The target is a protein of the C_GCAxxG_C_C family from Geobacteraceae, possibly a single domain of it. The site consists of several helical stretches and an adjoining loop, and the binder is an antibody Fv.

Target sequence: MSRIQAEQLALAHSESGLHCAESVASAITKLFCPDQAGIVCRMATGFGGGLAGSRQEACGALTGGVLAIGLLCGRTTPEQDRETAYRISTAYRERFMARFGASICQTLRDGFTTDDTRTACRSLTAEAAGMLYDLLQEHGYAVNRF

Starting Fv: VH: EVQLQQSGPVLVKPGASVKISCKASGYTFTKGNIHWVRQSNGKSLEWIGRINPKNDSTSYKHNFKDKASLTVDKSSSTAYMELHSLTSEDSAVYYCARRSLDYWGQGTTLTVSS VL: QAVVTQESALTTSPGETVTLTCRSSTGTLIRAYYINWVQEKPDHLFTGLIAGTKKRVPGVPARFSGSLIGDKAALTITGAQTEDEAIYFCALGMIFGMVFGGGTKLTVL

Predicted complex (target, then binder):
Amino acid sequence: MSRIQAEQLALAHSESGLHCAESVASAITKLFCPDQAGIVCRMATGFGGGLAGSRQEACGALTGGVLAIGLLCGRTTPEQDRETAYRISTAYRERFMARFGASICQTLRDGFTTDDTRTACRSLTAEAAGMLYDLLQEHGYAVNRF
Amino acid sequence: EVQLQQSGPVLVKPGASVKISCKASGYTFTKGNIHWVRQSNGKSLEWIGRINPKNDSTSYKHNFKDKASLTVDKSSSTAYMELHSLTSEDSAVYYCARRSLDYWGQGTTLTVSS
Amino acid sequence: QAVVTQESALTTSPGETVTLTCRSSTGTLIRAYYINWVQEKPDHLFTGLIAGTKKRVPGVPARFSGSLIGDKAALTITGAQTEDEAIYFCALGMIFGMVFGGGTKLTVL
């Protein structure tokens, strides 16, 4: 049920016109840290379409998720813990790779069953948000109720 | 206009392999996937896999991964499905369909009989 | 592991409106699928009707329309004709794969 909320929210963001990175980052941030969702969404814009629409770099669903992880457990000084963000980001990438088989935008698109790659990207974006939701819950992060 | 012409019916013995062809005309062959689907007697349609003629990218339903091999020949605008290690359970009508399943081949009846 | 469910049979009369439905057993996000509707007429003649939820394939009569109704995909035939007697399959296009429903036999009497 709760994973489905993340999927539905990311899908709704994608349907409204946001890119995959914006959609995942915003969906996760609205659930776990809603006051920061707007800022994270703006930071995610350039990662869309495999970095600025090039399709040659990492999928925006992956990079947008890593932005959200950074918001929740990132650092601002070298003395602060880096390893929590690395551990969660590594686990997210591993689940992403296990499910989708690639991380590069064009490689993912080449593997889609449908010729409507926009619909396929939206579905992938929703699933990725669900994966990250589950992962954050497993690492003890709670949905913000207020 | 758009046509997908499949090769004729095939009768083979168990253990054989067969190669079914699907010749496309009336559109740009490299634009969009070719899907392969089978229909067994008394059963619904079952998706086998697809191939993208532009880059030869394939994906298969997992139970067909070792049963089917999909290829294309761009110069003849023809897609091929090779089926391996046939058993009587593989007897069915096999179809190719393009893109969003908008145009279908006429079907190829495969009979695997001892 | 999706199972796609359709009505097994429906009966209508010429001129009536009939709606065929398609749902996934696992999908709460039916709108995330690329949904196709395909017609099978006698002698295994397959024709695409709807490609991508509501986009009619060129040449398909306007009486055929696709839509989403709640958690289901729908094919509506407005003003059914005797020639519409056929088996109708929905196909749910996933990111990596496709699943067909069992088909609905439509009888027009």

The helices present Glu7, Gln8, Leu11 and Glu15, along with Phe100, Asp110, Gly111, Thr119, Ser123, Leu124 and Glu127. The loop runs from Phe112 to Asp116. Binder residues are marked HC (heavy chain) or LC (light chain) and numbered sequentially along each chain; unmarked residues belong to the target. Each trial mutates the parent, meaning the best design so far.

Every structure and effect on binding here is computed, resting on a prediction model's judgment of the interface rather than on measurement.

## Trial 1: HC N33L, HC R50I, LC R31K

HC N33L replaces an asparagine that hydrogen-bonds to Asp115 and the Thr113 backbone. HC R50I removes an arginine bonded to the Gly111 backbone, and LC R31K alters one that lies against Leu11 and salt-bridges Glu15. The resulting binder is predicted to be far looser than the parent. The model cannot place it reliably, and any of the three mutations could be responsible.

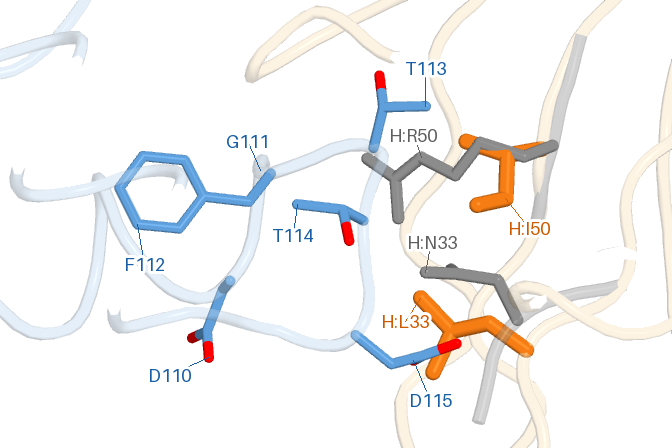
HC R50I and HC N33L overlaid on the parent's pose near Gly111, Thr113 and Asp115, with old side chains gray, new ones orange and target residues blue. Each close-up shows one of several predicted models, with close polar atoms joined by dashes; the text goes by what most predictions agree on, which may be fewer bonds.

## Trial 2: LC A32R

LC A32R lengthens a CDR-L1 residue whose only contact is a backbone hydrogen bond to Ser123. The mutation likely favors complex formation strongly, and this design becomes the parent. The arginine rests against Leu11 and Ser123, hydrogen-bonds to Ser123, and forms salt bridges with Glu7 and Glu127. It probably helps by reaching surface that alanine cannot, with a charge that suits the acidic surroundings.

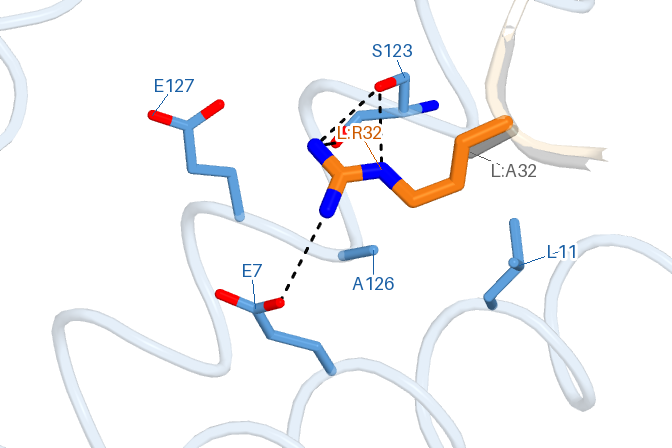
LC A32R among Glu7, Leu11, Ser123 and Glu127.

## Trial 3: LC F96W

LC F96W enlarges a CDR-L3 ring nestled against Phe100, Gly111 and Phe112. Once it is introduced, the binder becomes much weaker in the prediction. No dependable pose emerges, but the larger indole may not fit the space that holds a phenyl ring.

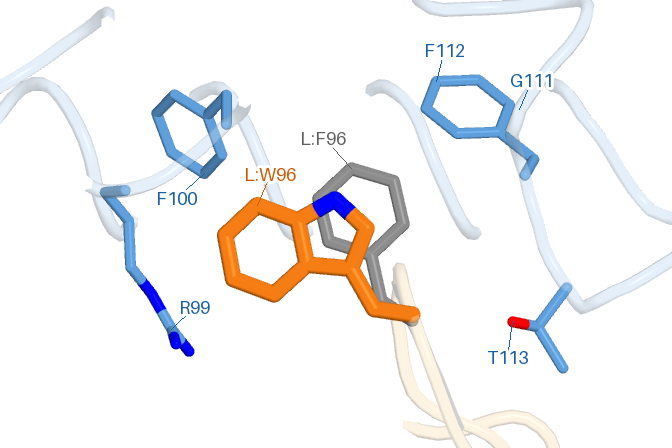
LC F96W beside Phe100, Gly111 and Phe112.

## Trial 4: HC S59T, LC R31D, LC I95V

HC S59T changes a serine that only grazes Thr113, LC R31D reverses the charge facing Glu15, and LC I95V shortens a side chain lying on Phe112, Ser123 and Leu124. Together they give a binder predicted to be far looser than the parent, with no settled position on the target. Repulsion between the aspartate and Glu15 is plausible, though the other mutations may contribute.

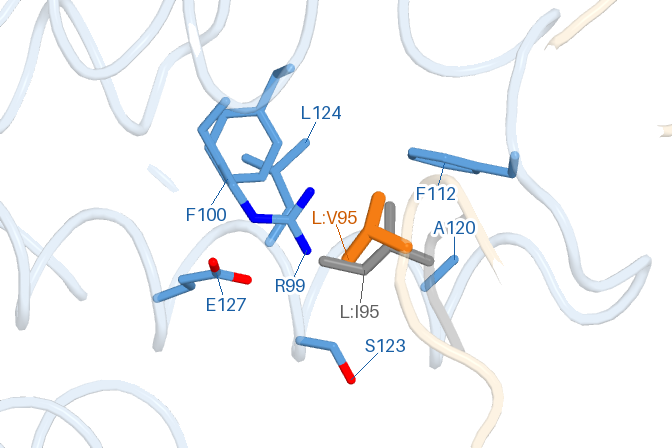
LC I95V near Phe112, Ser123 and Leu124.

## Trial 5: LC I95Y

LC I95Y puts an aromatic ring in place of that same isoleucine, whose backbone also pairs with that of Thr113. It likely leaves complex formation about unchanged, so the parent stays. Tyrosine keeps these contacts, reaches Arg99 and Phe100, and adds hydrogen bonds to Ser123, Leu124 and Glu127. The extra contacts bring no evident gain, perhaps because burying polar groups costs as much as the bonds return.

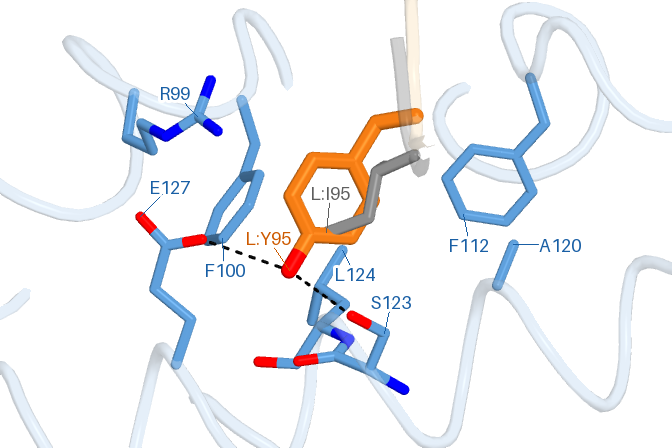
LC I95Y with Arg99, Phe100, Phe112, Leu124 and Glu127.

## Trial 6: HC N52T, LC R31K, LC Y34W

HC N52T changes a residue with no lasting target contact. LC R31K again swaps the partner of Glu15, and LC Y34W enlarges a ring spanning Thr114, Asp116 and Thr119. With these in place, the binder is expected to become much weaker, and its placement is uncertain. Both lysine variants fare badly, hinting that charge alone cannot replace arginine, but neither isolates that mutation.

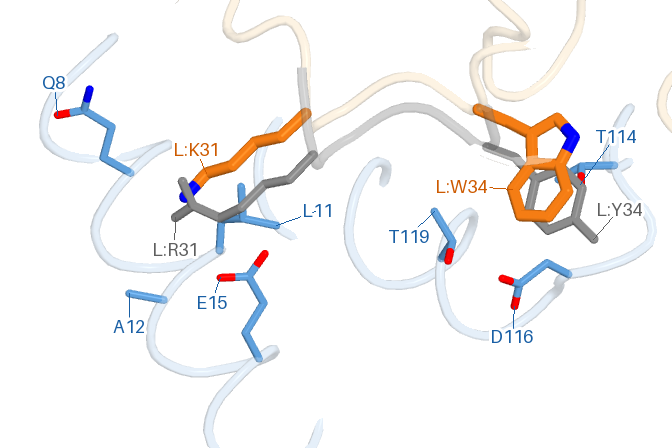
LC Y34W and LC R31K with Leu11, Glu15, Thr114, Asp116 and Thr119.

## Trial 7: HC G32S, HC N33L, LC G97V

HC G32S adds a side chain at the fringe of Asp115, and HC N33L again removes the asparagine bonded to Thr113 and Asp115. LC G97V replaces a glycine whose backbone bonds to Thr113. This combination is predicted to bind more tightly than the parent, and all three mutations are carried forward.

The leucine lies against Thr114 and Asp115, while the serine and valine only brush the target. HC Arg50 gains hydrogen bonds to the backbones of Asp110 and Phe112, and HC Ser59 gains one to that of Gly111. This rearranged grip may explain the gain, though no single mutation can be credited. HC N33L is evidently tolerable here, shifting suspicion in trial 1 toward the two lost arginines.

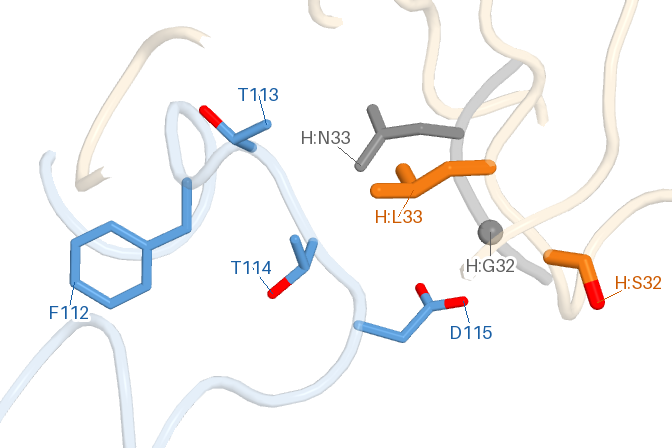
HC N33L and HC G32S beside Thr113, Thr114 and Asp115.

## Trial 8: HC S32W, HC H35F, LC F96L

HC S32W and HC H35F put hydrophobic rings at positions that skim Asp115 and Thr113, respectively. LC F96L removes the ring on Phe100, Gly111 and Phe112. The set likely disfavors complex formation. Both new rings settle onto their neighbors, but LC Leu96 misses Phe112, HC Leu33 shifts from Thr114 and Asp115 to Gly111, and HC Arg50 loses its bond to Asp110. These losses may outweigh the added packing.

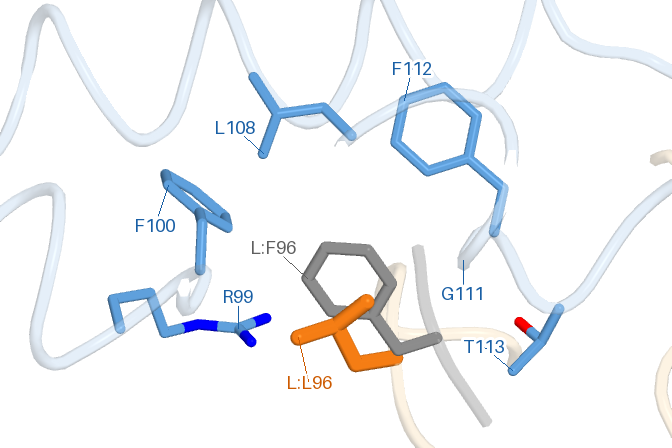
LC F96L near Phe100, Gly111 and Phe112.

## Trial 9: LC R31S

LC R31S trims back the arginine that covers Leu11 and pairs with Glu15. Once it is introduced, the modelled binder becomes far weaker. Serine makes no stable contact with the target. This lone mutation is the clearest evidence that the arginine matters, probably for both its long aliphatic stem and its charged tip.

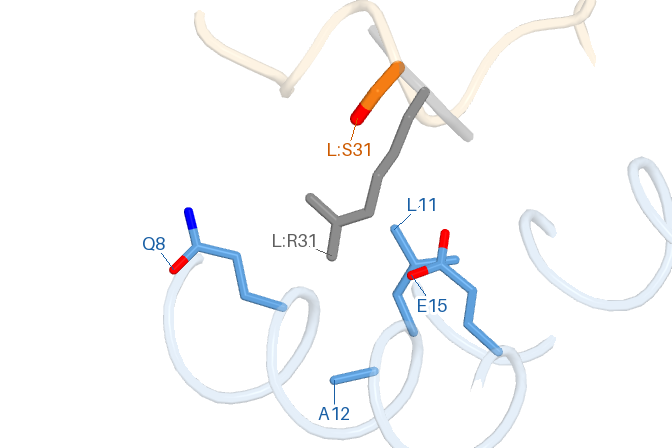
LC R31S opposite Leu11 and Glu15.

## Trial 10: LC Y34L

LC Y34L replaces the tyrosine across Thr114, Asp116 and Thr119. The result is a looser predicted binder than the parent. Leucine still touches both threonines but misses Asp116, and LC Arg31 no longer lies against Glu15. Tyrosine's reach and flat shape probably suit this surface better.

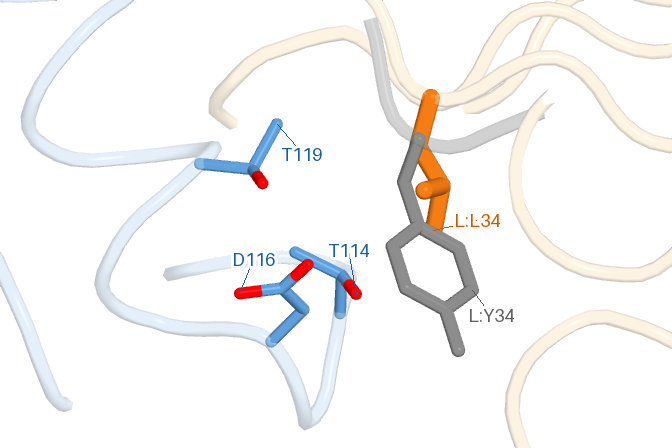
LC Y34L facing Thr114, Asp116 and Thr119.

## Trial 11: HC S32K, LC R32M, LC G93L

HC S32K and LC G93L enlarge residues at the margins of Asp115 and Thr113, respectively. LC R32M neutralizes the arginine that contacts Leu11 and Ser123 and salt-bridges Glu127. Together they likely leave complex formation much as it was, and the parent is kept. The lysine and leucine stay peripheral, while methionine rests on Glu7, Ala126 and Glu127. Reach may therefore matter as much as charge at LC position 32, although the other mutations could mask a loss.

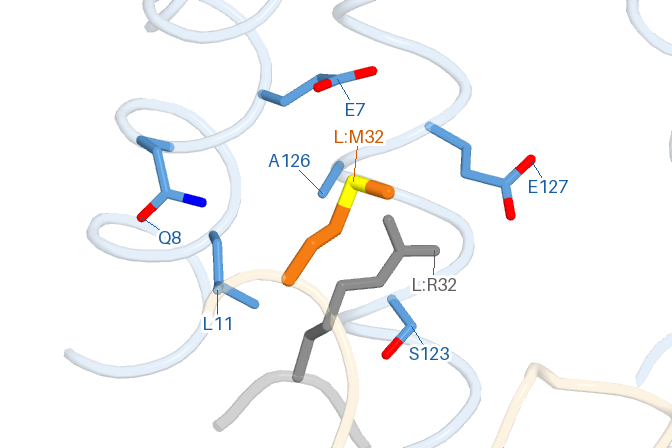
LC R32M among Glu7, Ser123, Ala126 and Glu127.

## Trial 12: HC S32N

HC S32N alters the serine at the edge of Asp115. With it, the binder is predicted to become neither tighter nor weaker, so the serine stays. Asparagine makes equally faint contact, suggesting that neither contributes much directly.

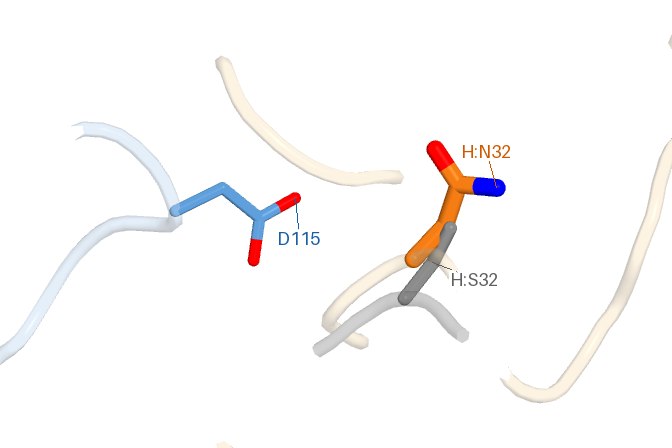
HC S32N near Asp115.

## Trial 13: LC T28S

LC T28S removes a methyl group from a residue with no steady hold on the target. The variant is computed to bind about as tightly as the parent and is not kept. Serine gains a hydrogen bond to Gln8, but such a peripheral bond probably competes with water and adds little.

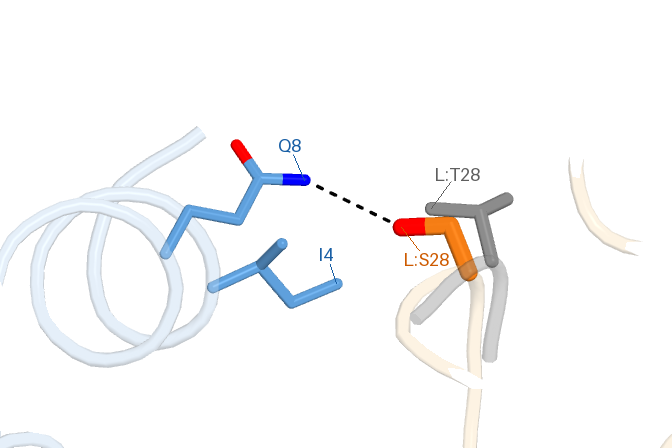
LC T28S beside Ile4 and Gln8.

## Trial 14: HC L33A, LC R31Y, LC Y34E

HC L33A shortens the leucine on Thr114 and Asp115, LC R31Y removes the charge paired with Glu15, and LC Y34E puts an acid where tyrosine meets Asp116. The trio likely disfavors complex formation strongly, and no trustworthy pose is found. Lost packing, a lost salt bridge and repulsion from Asp116 could all contribute.

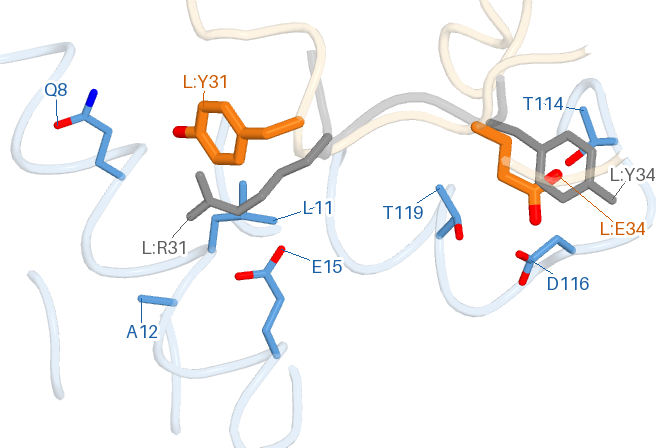
LC R31Y and LC Y34E overlaid on the parent's pose near Leu11, Glu15, Thr114 and Asp116.

## Trial 15: LC Y33F, LC Y34F, LC I95Y

LC Y33F strips the hydroxyl from a tyrosine grazing Thr119 and Ser123, and LC Y34F does the same to the one on Thr114, Asp116 and Thr119. LC I95Y again replaces the isoleucine on Phe112, Ser123 and Leu124. Once all three are introduced, the binder becomes far weaker in the prediction.

LC Tyr95 makes broad contacts and HC Arg99 gains a salt bridge to Asp115, but LC Phe34 retains only Thr114, and HC Leu33 leaves Thr114 and Asp115. Since LC I95Y alone is neutral in an earlier parent, the missing hydroxyls are the likelier cause, particularly at LC position 34.

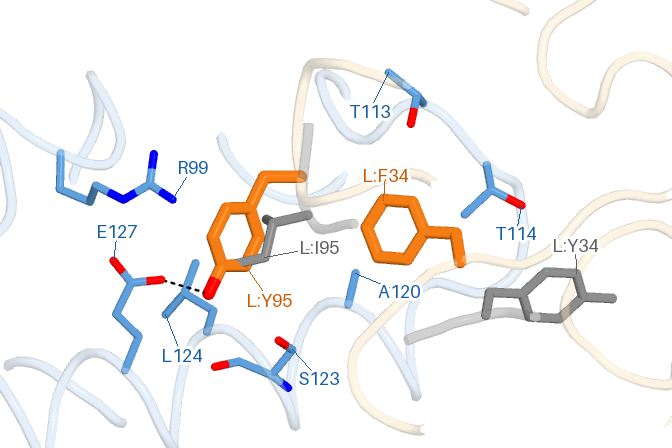
LC I95Y and LC Y34F with Arg99, Thr114, Ser123, Leu124 and Glu127.

## What the target wants from a binder

The best design comes from trial 7 and carries HC G32S, HC N33L, LC A32R and LC G97V. It is predicted to bind far more tightly than the starting Fv, with a confidently modelled interface.

Final Fv: VH: EVQLQQSGPVLVKPGASVKISCKASGYTFTKSLIHWVRQSNGKSLEWIGRINPKNDSTSYKHNFKDKASLTVDKSSSTAYMELHSLTSEDSAVYYCARRSLDYWGQGTTLTVSS VL: QAVVTQESALTTSPGETVTLTCRSSTGTLIRRYYINWVQEKPDHLFTGLIAGTKKRVPGVPARFSGSLIGDKAALTITGAQTEDEAIYFCALGMIFVMVFGGGTKLTVL

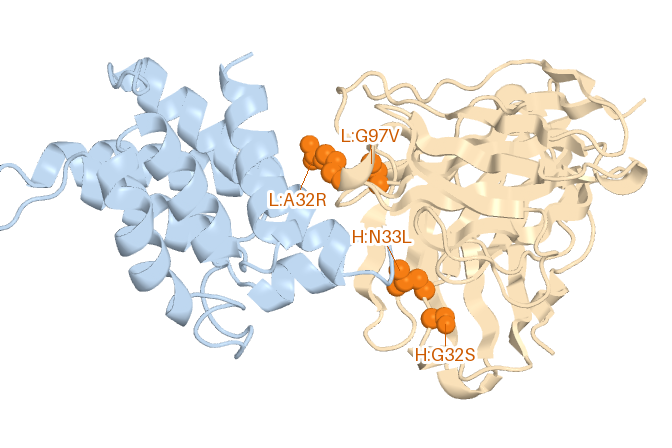
The whole final complex, with the target pale blue, the binder pale orange and the side chains that differ from the start as orange spheres.

On the acidic helical surface, the predictions favor arginine at LC position 31, against Leu11 and Glu15, and a long side chain at LC position 32, where arginine reaches Ser123 and Glu127. They favor tyrosine at LC position 34, across Thr114, Asp116 and Thr119. The hydrophobic patch of Phe100, Phe112 and Leu124 suits LC Phe96 beside LC Ile95, with tyrosine tolerated at the latter position.

Along Asp110 to Asp115, the favored design offers backbone hydrogen bonds to the target from HC Arg50, HC Ser57, HC Ser59 and the CDR-L3 main chain, with HC Leu33 packed alongside.

The predictions argue against replacing LC Arg31 or LC Tyr34, enlarging LC Phe96 and, more tentatively, placing acids opposite Glu15 or Asp116. Small polar swaps at the rim, at HC position 32 or LC position 28, are expected to change little.